The target is an NTP pyrophosphohydrolase MazG-like domain-containing protein.

Target sequence: MRDLIIKIEGWAVKRNLHMADPSKQTLKLGEEFGELCEGLAKGKPEQVKDSIGDMVVVLTILSMQLGTSLEECAEGAYDEIKNRKGKTINGMFVKEADLE

Starting nanobody, numbered sequentially along the chain: EVQLLESGGGLVQPGGSLRLSCAASGRTASDYSMGWFRQAPGKGREFVATIYIRIGIPYYGDSVKGRFTISRDNSKNTAYLQMNSLRAEDTAVYYCAAASRHSTLLHLPEQYAYWGQGTQVTVSS

Here is the predicted structure of the unmutated complex.
Amino acid sequence: MRDLIIKIEGWAVKRNLHMADPSKQTLKLGEEFGELCEGLAKGKPEQVKDSIGDMVVVLTILSMQLGTSLEECAEGAYDEIKNRKGKTINGMFVKEADLE
Amino acid sequence: EVQLLESGGGLVQPGGSLRLSCAASGRTASDYSMGWFRQAPGKGREFVATIYIRIGIPYYGDSVKGRFTISRDNSKNTAYLQMNSLRAEDTAVYYCAAASRHSTLLHLPEQYAYWGQGTQVTVSS
């Protein structure tokens, strides 16, 4: 995974995509999320896989446009959750602060 | 903490060449991208070139593309700026800078956490 993210970053830098407008890149993320939703709704497993992959590409470039990297963002997110206390209810994790 | 030491500046004739070096030292120096900026008298800092530590590719400012080459010796944590076909407008103080491995907008000086003292390059006839 890390090597693929680095390849995507290099691909983006060579095309100056890292310098482009993050607002437009965010709209592209919304488009790919819509394609994921369509694939799930219509039972299209290849579209689901392609949409997940495309969102990784979009997020990689978006993080660069915001001056960071997808790796840094993901590390921060994992650091936040790795020791989070709570319970799994109906297949969803509910953090302890939301249990009452 | 990263410390940067530039060398290789000097006086050179138009059309000539010069090679700048920037040695990075410190516990984590091997994990920083290194770049070059320059400042001519009465002007703001201008992006010259950078090399991404994670990605391993160079990126150049428009005014130097095709004339300057940045490279890095990872065993020495040293960046080099080979400057060819020098012009009077290349006269400036050249600063080495270091940015976190996660910094991705390396044409922007605010992405860089550490800066060298600068080395003078003078191009005169």
């Amino acid at each position: 995974m890390r090597d693929l993210i680095i390849k995507i970053e290099g691909w983006a830098v060579k095309r100056n995509l890292h310098m482009a407008d993050p607002s437009k890149q965010t709209l592209k993320l919304g488009e790919e999320f819509g394609e994921l939703c369509e694939g799930l709704a219509k039972g299209k497993p290849e579209q689901v896989k392609d949409s997940i992959g495309d969102m990784v590409v979009v997020l990689t470039i978006l993080s660069m446009q915001l001056g960071t990297s997808l790796e840094e963002c993901a590390e921060g997110a994992y650091d936040e959750i790795k020791n989070r206390k709570g319970k799994t209810i109906n297949g969803m994790f509910v953090k302890e602060a939301d249990l009452e | 903490e990263v410390q940067l030491l530039e060398s290789g500046g000097g006086l050179v004739q138009p059309g000539g060449s010069l090679r700048l070096s920037c040695a990075a030292s410190g516990r984590t120096a091997s994990d920083y991208s290194m770049g070059w900026f320059r400042q001519a008298p009465g002007k703001g800092r201008e992006f010259v070139a950078t090399i991404y530590i994670r990605i391993g590719i160079p990126y150049y400012g428009d005014s130097v593309k095709g004339r300057f080459t940045i490279s890095r010796d990872n065993s020495k944590n040293t960046a080099y700026l080979q400057m060819n076909s020098l012009r009077a407008e290349d006269t400036a103080v050249y600063y080495c800078a270091a940015a976190s491995r996660h910094s991705t907008l390396l044409h922007l000086p605010e992405q860089y956490a550490y800066w060298g003292q600068g080395t003078q390059v003078t191009v005169s006839s």

Every structure and every change in binding described here is predicted by computation, not measured.

## Trial 1: Position 103

What does S to V at position 103 of the binder do to binding?

Result: It is predicted to impair binding. Both side chains at this CDR3 position only graze target G67, so the contacts do not explain the loss. The starting design remains the baseline, the best design so far.

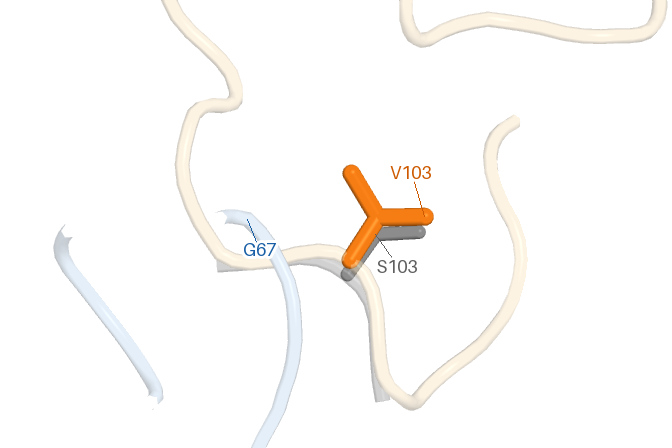
S to V at position 103 beside target G67, with the old side chain gray, the new one orange and the target blue. These views use one predicted model apiece and draw its polar contacts as dashes; the discussion ignores those that don't recur across predictions.

## Trial 2: Position 54

Does R to Y at position 54 hurt binding?

Result: Yes, predicted binding suffers badly. This CDR2 arginine forms a salt bridge with target E9, which uncharged tyrosine cannot replace. That may be why the variant has no reliable placement on the target.

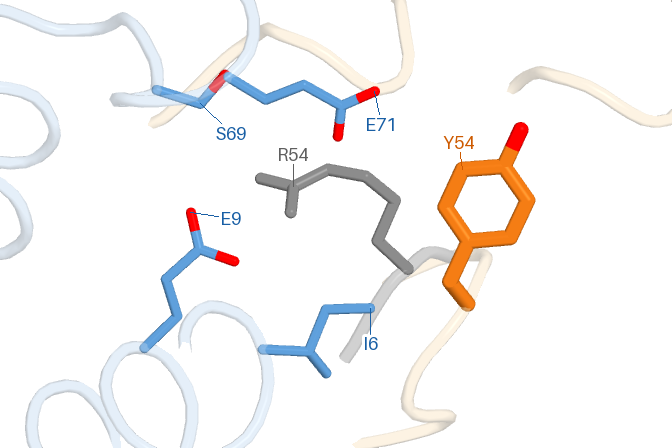
R to Y at position 54, overlaid on the baseline pose near target I6 and E9.

## Trial 3: Positions 59 and 103

Is Y to F at position 59, together with S to A at position 103, an upgrade?

Result: Yes, a predicted upgrade. Without the hydroxyl, binder F59 gives up the hydrogen bond and packing with target N16, but its ring still rests against H18 and M19. Binder A103 skims target G67 as serine does, and binder Q111 gains contact with that glycine. Neither mutation can take the credit alone, and both enter the baseline.

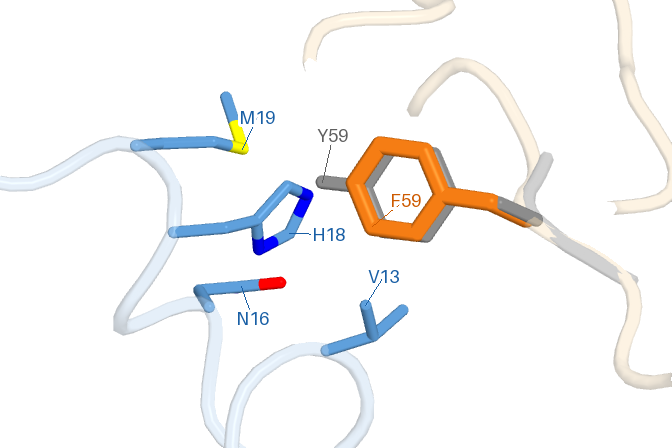
Y to F at position 59, with target V13, N16, H18 and M19.

## Trial 4: Position 111

How does Q to E at position 111 stack up against the baseline?

Result: Far behind it in predicted binding. This CDR3 glutamine lies against target G67 and hydrogen-bonds to its backbone, whereas glutamate hardly reaches it. Binder T104 and L105 also lose packing with target T68 and H18, respectively. A charged group that cannot donate a hydrogen bond probably suits this backbone poorly.

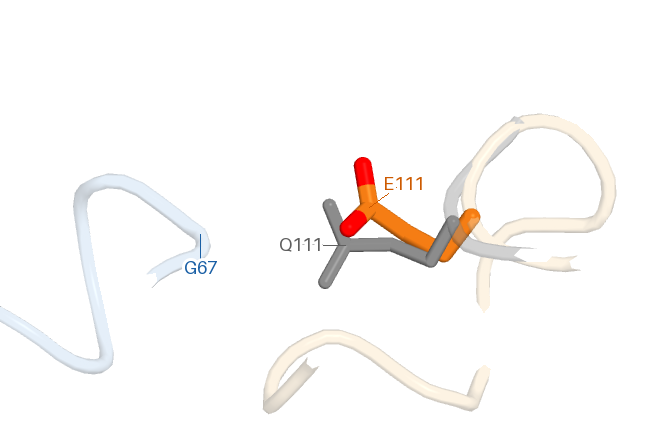
Q to E at position 111, beside target G67.

## Trial 5: Position 59

Is binding impaired by F to T at position 59?

Result: Yes, the model has it impaired. The ring's packing on target H18 and M19 gives way to a faint touch on V13, suggesting that threonine is too short. Binder Y52 gains a hydrogen bond to target H18, but binder R54 and I57 lose target I6 and V13, respectively.

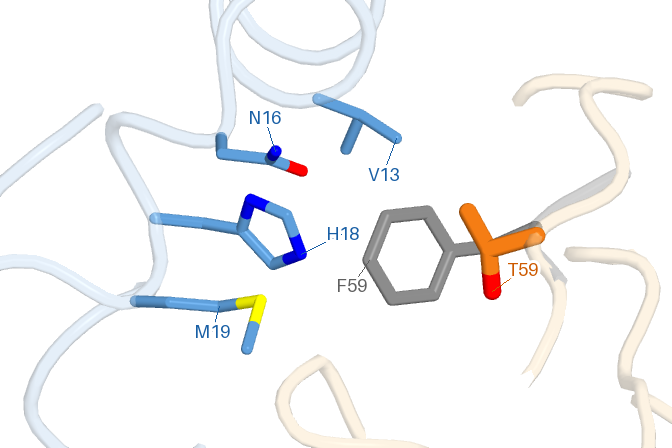
F to T at position 59, with target V13, H18 and M19.

## Trial 6: Positions 55 and 57

What happens with I to V at position 55 plus I to A at position 57?

Result: Computed binding falls sharply. In the baseline, binder I55 leans on target E9, and binder I57 covers target V13 and K14. Trimming both removes nonpolar surface from CDR2, which may explain why no dependable pose emerges.

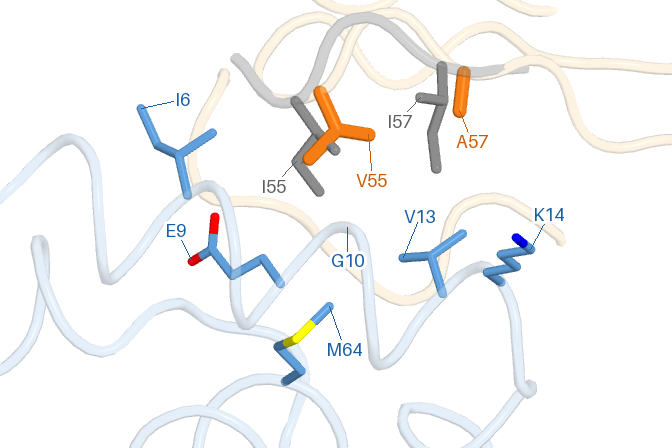
I to V at position 55 and I to A at position 57, with target E9, V13 and K14.

## Trial 7: Positions 54 and 57

Does it hurt to combine R to Y at position 54 with I to P at position 57?

Result: Yes, modelled binding suffers greatly. The mutations replace the side chains that meet target I6, E9, V13 and K14, and the variant cannot be placed with confidence. Proline may distort the loop, but the tyrosine is already damaging by itself in trial 2.

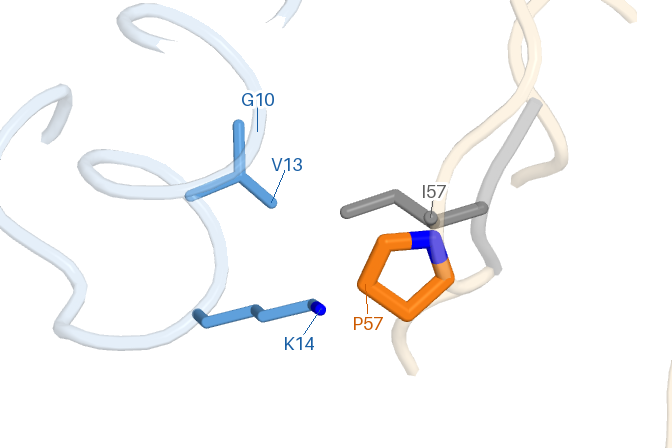
I to P at position 57, overlaid on the baseline pose near target G10, V13 and K14.

## Trial 8: Position 54

Is R to Y at position 54 alone an upgrade on the present baseline?

Result: No, a steep predicted downgrade. Arginine here both contacts target I6 and pairs with E9, and with tyrosine the pose is again uncertain. Having F59 and A103 in the binder does not rescue this mutation.

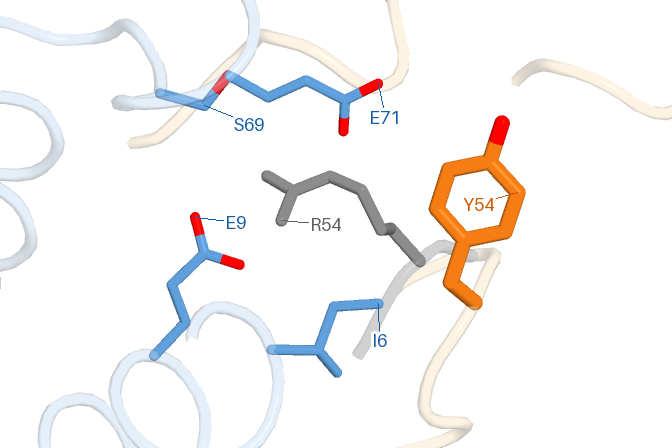
R to Y at position 54, overlaid on the baseline pose with target I6, E9, S69 and E71.

## Trial 9: Positions 101 and 102

Where does R to H at position 101, with H to S at position 102, stand against the baseline?

Result: Far behind in computed binding. Binder position 101 loses its salt bridge to target E71. Serine at 102 keeps contact with target E72, but loses histidine's packing on E71 and hydrogen bond to S69. Binder F59 gains target N16, while binder L105 and Q111 lose target H18 and G67, respectively. CDR3 seems to loosen broadly, and neither mutation can be singled out.

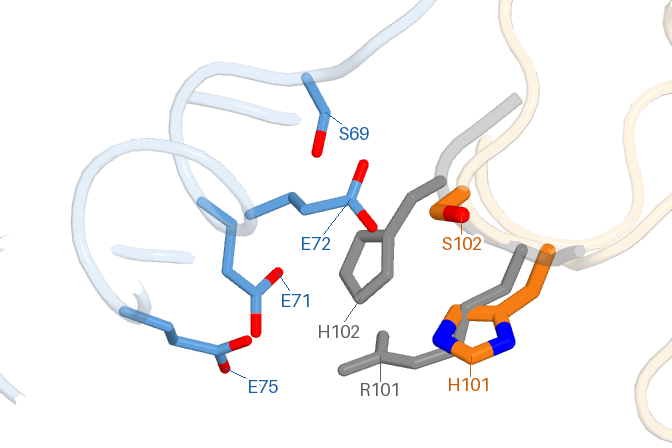
R to H at position 101 and H to S at position 102, with target S69, E71 and E72.

## Trial 10: Position 105

Does L to A at position 105 impair binding?

Result: Yes, severely, in the prediction. This CDR3 leucine spans target H18, Q65 and G67, linking two stretches of the target chain. Alanine's methyl group is probably too small for that job, and no convincing complex results.

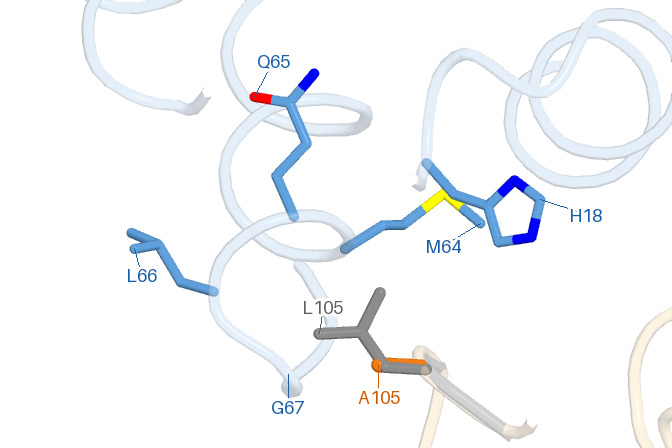
L to A at position 105, with target H18, Q65 and G67.

## Trial 11: Position 103

What does A to E at position 103 do to binding?

Result: It is expected to weaken binding greatly. Either residue only brushes target G67, but binder L105 loses target H18 and binder Q111 loses its packing on G67. Taken with the valine of trial 1, this suggests that larger side chains here disturb the surrounding loop.

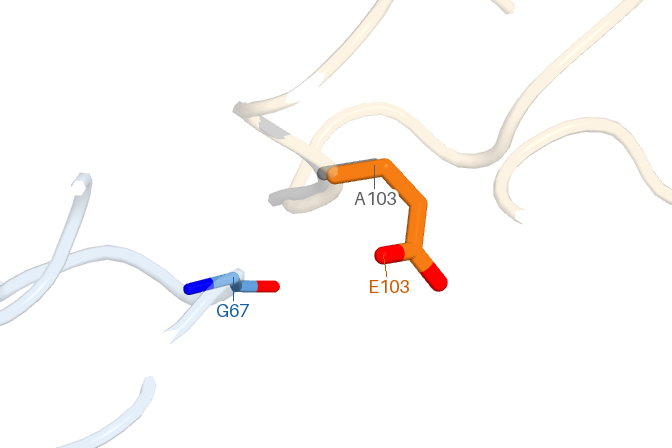
A to E at position 103, beside target G67.

## Trial 12: Positions 52 and 54

Is there any harm in Y to Q at position 52 with R to S at position 54?

Result: Yes, predicted binding suffers heavily. The binder gives up a ring against target V13 and the arginine that reaches target I6 and E9. The pose becomes uncertain, perhaps because smaller, neutral polar residues supply neither the packing nor the charge.

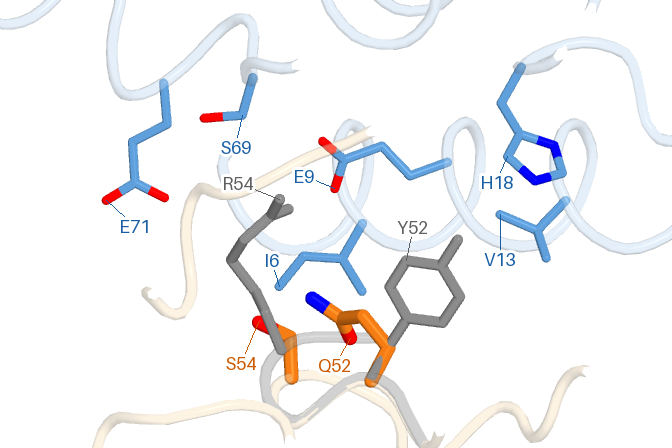
Y to Q at position 52 and R to S at position 54, overlaid on the baseline pose near target I6, E9 and V13.

## Trial 13: Position 57

Is I to V at position 57 an upgrade?

Result: No, a predicted downgrade. Valine keeps contact with target K14 but no longer reaches V13, and binder Q111 loses its packing on target G67. Even one carbon appears to matter on this nonpolar patch.

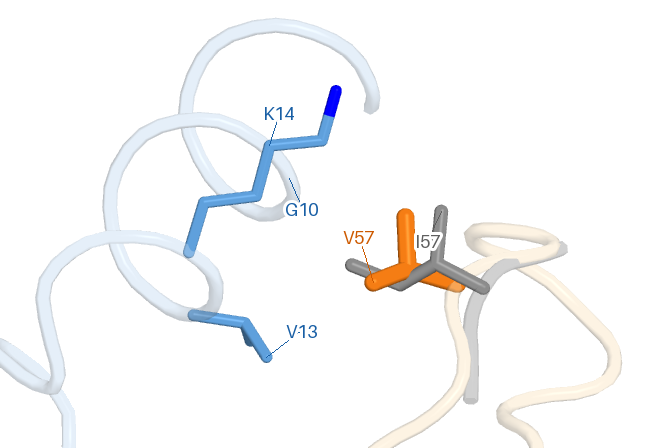
I to V at position 57, with target G10, V13 and K14.

## Trial 14: Position 101

How does R to K at position 101 compare with the baseline?

Result: Roughly level in modelled binding, so arginine stays. Lysine keeps the positive charge but makes no lasting contact, dropping the salt bridge to target E71. Binder R54 also slips off target I6. The E71 bridge therefore looks dispensable, at least while a positive charge remains nearby.

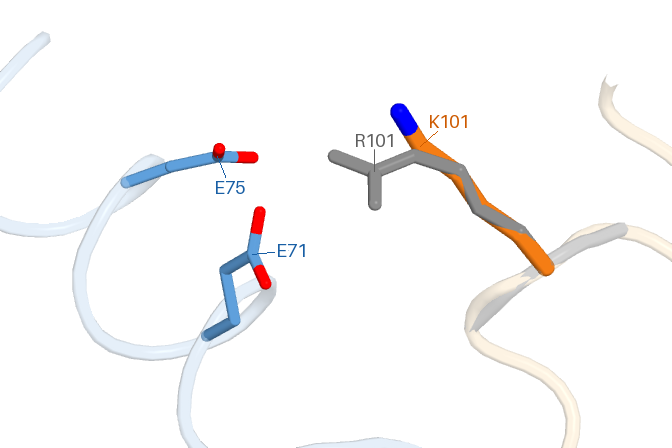
R to K at position 101, with target E71 and E75.

## Trial 15: Positions 57 and 105

Is binding impaired by I to L at position 57 plus L to F at position 105?

Result: Yes, predicted binding is greatly impaired. The original residues fit against target V13 and K14, and against H18, Q65 and G67, while the variant finds no clear pose. Both replacements are hydrophobic, so shape at one or both sites is the likely problem.

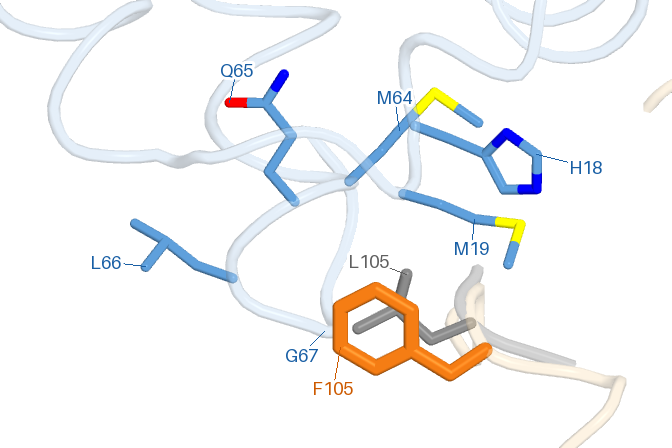
L to F at position 105, with target H18, Q65 and G67.

## Trial 16: Position 52

What effect does Y to L at position 52 have?

Result: It sharply reduces computed binding. Tyrosine rests on target V13, and with leucine the binder cannot be positioned reliably. Nonpolar character alone seems insufficient, and the ring, its hydroxyl or both may be needed.

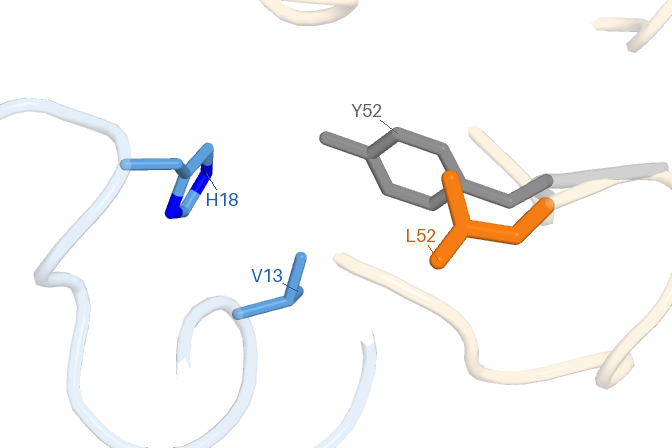
Y to L at position 52, overlaid on the baseline pose near target V13 and H18.

## Trial 17: Positions 52 and 55

Does Y to I at position 52 with I to D at position 55 hurt binding?

Result: Yes, the predicted loss is large. The side chains lying on target V13 and E9 are both replaced, and no trustworthy pose remains. Aspartate may repel E9, though losing the tyrosine could be enough, as trial 16 suggests.

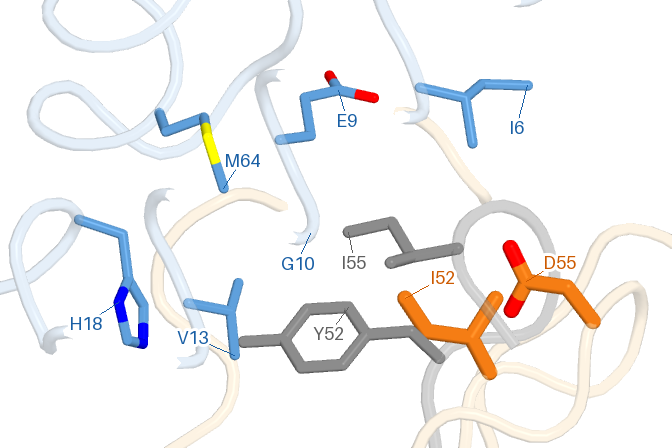
Y to I at position 52 and I to D at position 55, overlaid on the baseline pose near target E9, V13 and H18.

## Trial 18: Position 104

Is T to S at position 104 an upgrade?

Result: Yes, a computed upgrade, and it joins the baseline. Serine keeps the packing on target M64 and the hydrogen bond to the T68 backbone. The bond to M64 and packing on T68 go, as does binder R54's contact with target I6, but a backbone-to-backbone hydrogen bond forms with target G67. Shedding a methyl group may let the loops settle together.

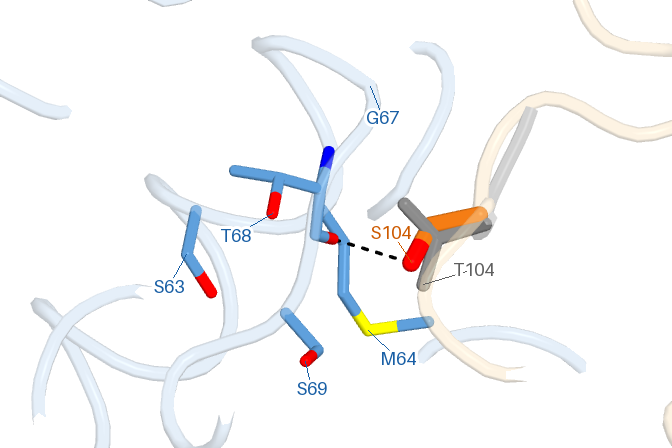
T to S at position 104, with target M64, G67 and T68.

## Trial 19: Positions 54 and 101

How does R to N at position 54, with R to Y at position 101, stack up against the baseline?

Result: Far behind in predicted binding. Neutral side chains cannot form the salt bridges to target E9 and E71, and the pose is unresolved. Earlier trials make position 54 the likelier cause, but this pair cannot settle that.

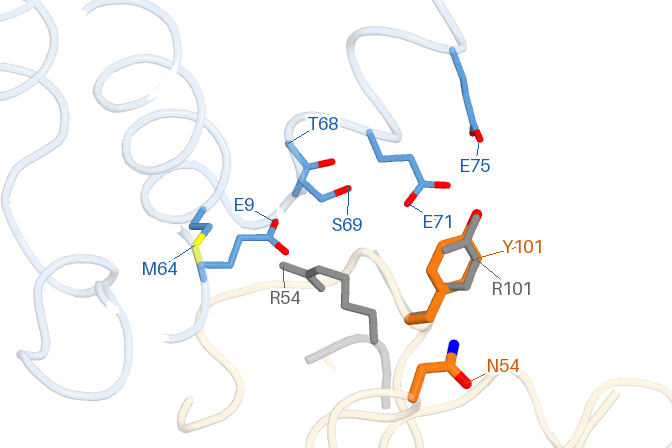
R to N at position 54 and R to Y at position 101, overlaid on the baseline pose near target E9 and E71.

## What this target wants

The best design carries Y to F at position 59, S to A at position 103 and T to S at position 104. It is predicted to bind far better than the start, with moderate confidence in its modelled interface.

Final sequence: EVQLLESGGGLVQPGGSLRLSCAASGRTASDYSMGWFRQAPGKGREFVATIYIRIGIPFYGDSVKGRFTISRDNSKNTAYLQMNSLRAEDTAVYYCAAASRHASLLHLPEQYAYWGQGTQVTVSS

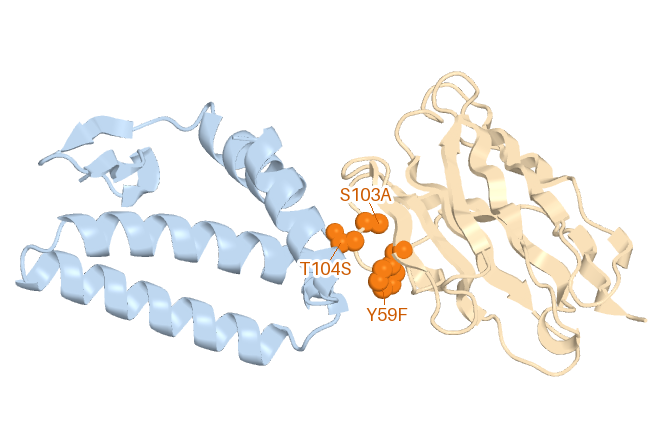
The final complex, with the target pale blue, the binder pale orange and the mutated side chains as orange spheres.

In the binder's CDR2, the predictions favor arginine at 54 to pair with target E9, aromatic rings at 52 and 59 over target V13, H18 and M19, and isoleucine at 57 against target V13 and K14. Binder I55 adds packing, though it is never tested alone.

In CDR3, they favor leucine at 105 across target H18, Q65 and G67, neutral glutamine at 111, and small residues at 103 and 104 beside the target's G67 loop. Binder H102, which hydrogen-bonds to target S69, looks worth keeping, while position 101 accepts arginine or lysine.

They argue against shortening the nonpolar contact residues, assuming that any hydrophobic shape will fit, removing the arginine at 54, or placing acidic side chains near target G67.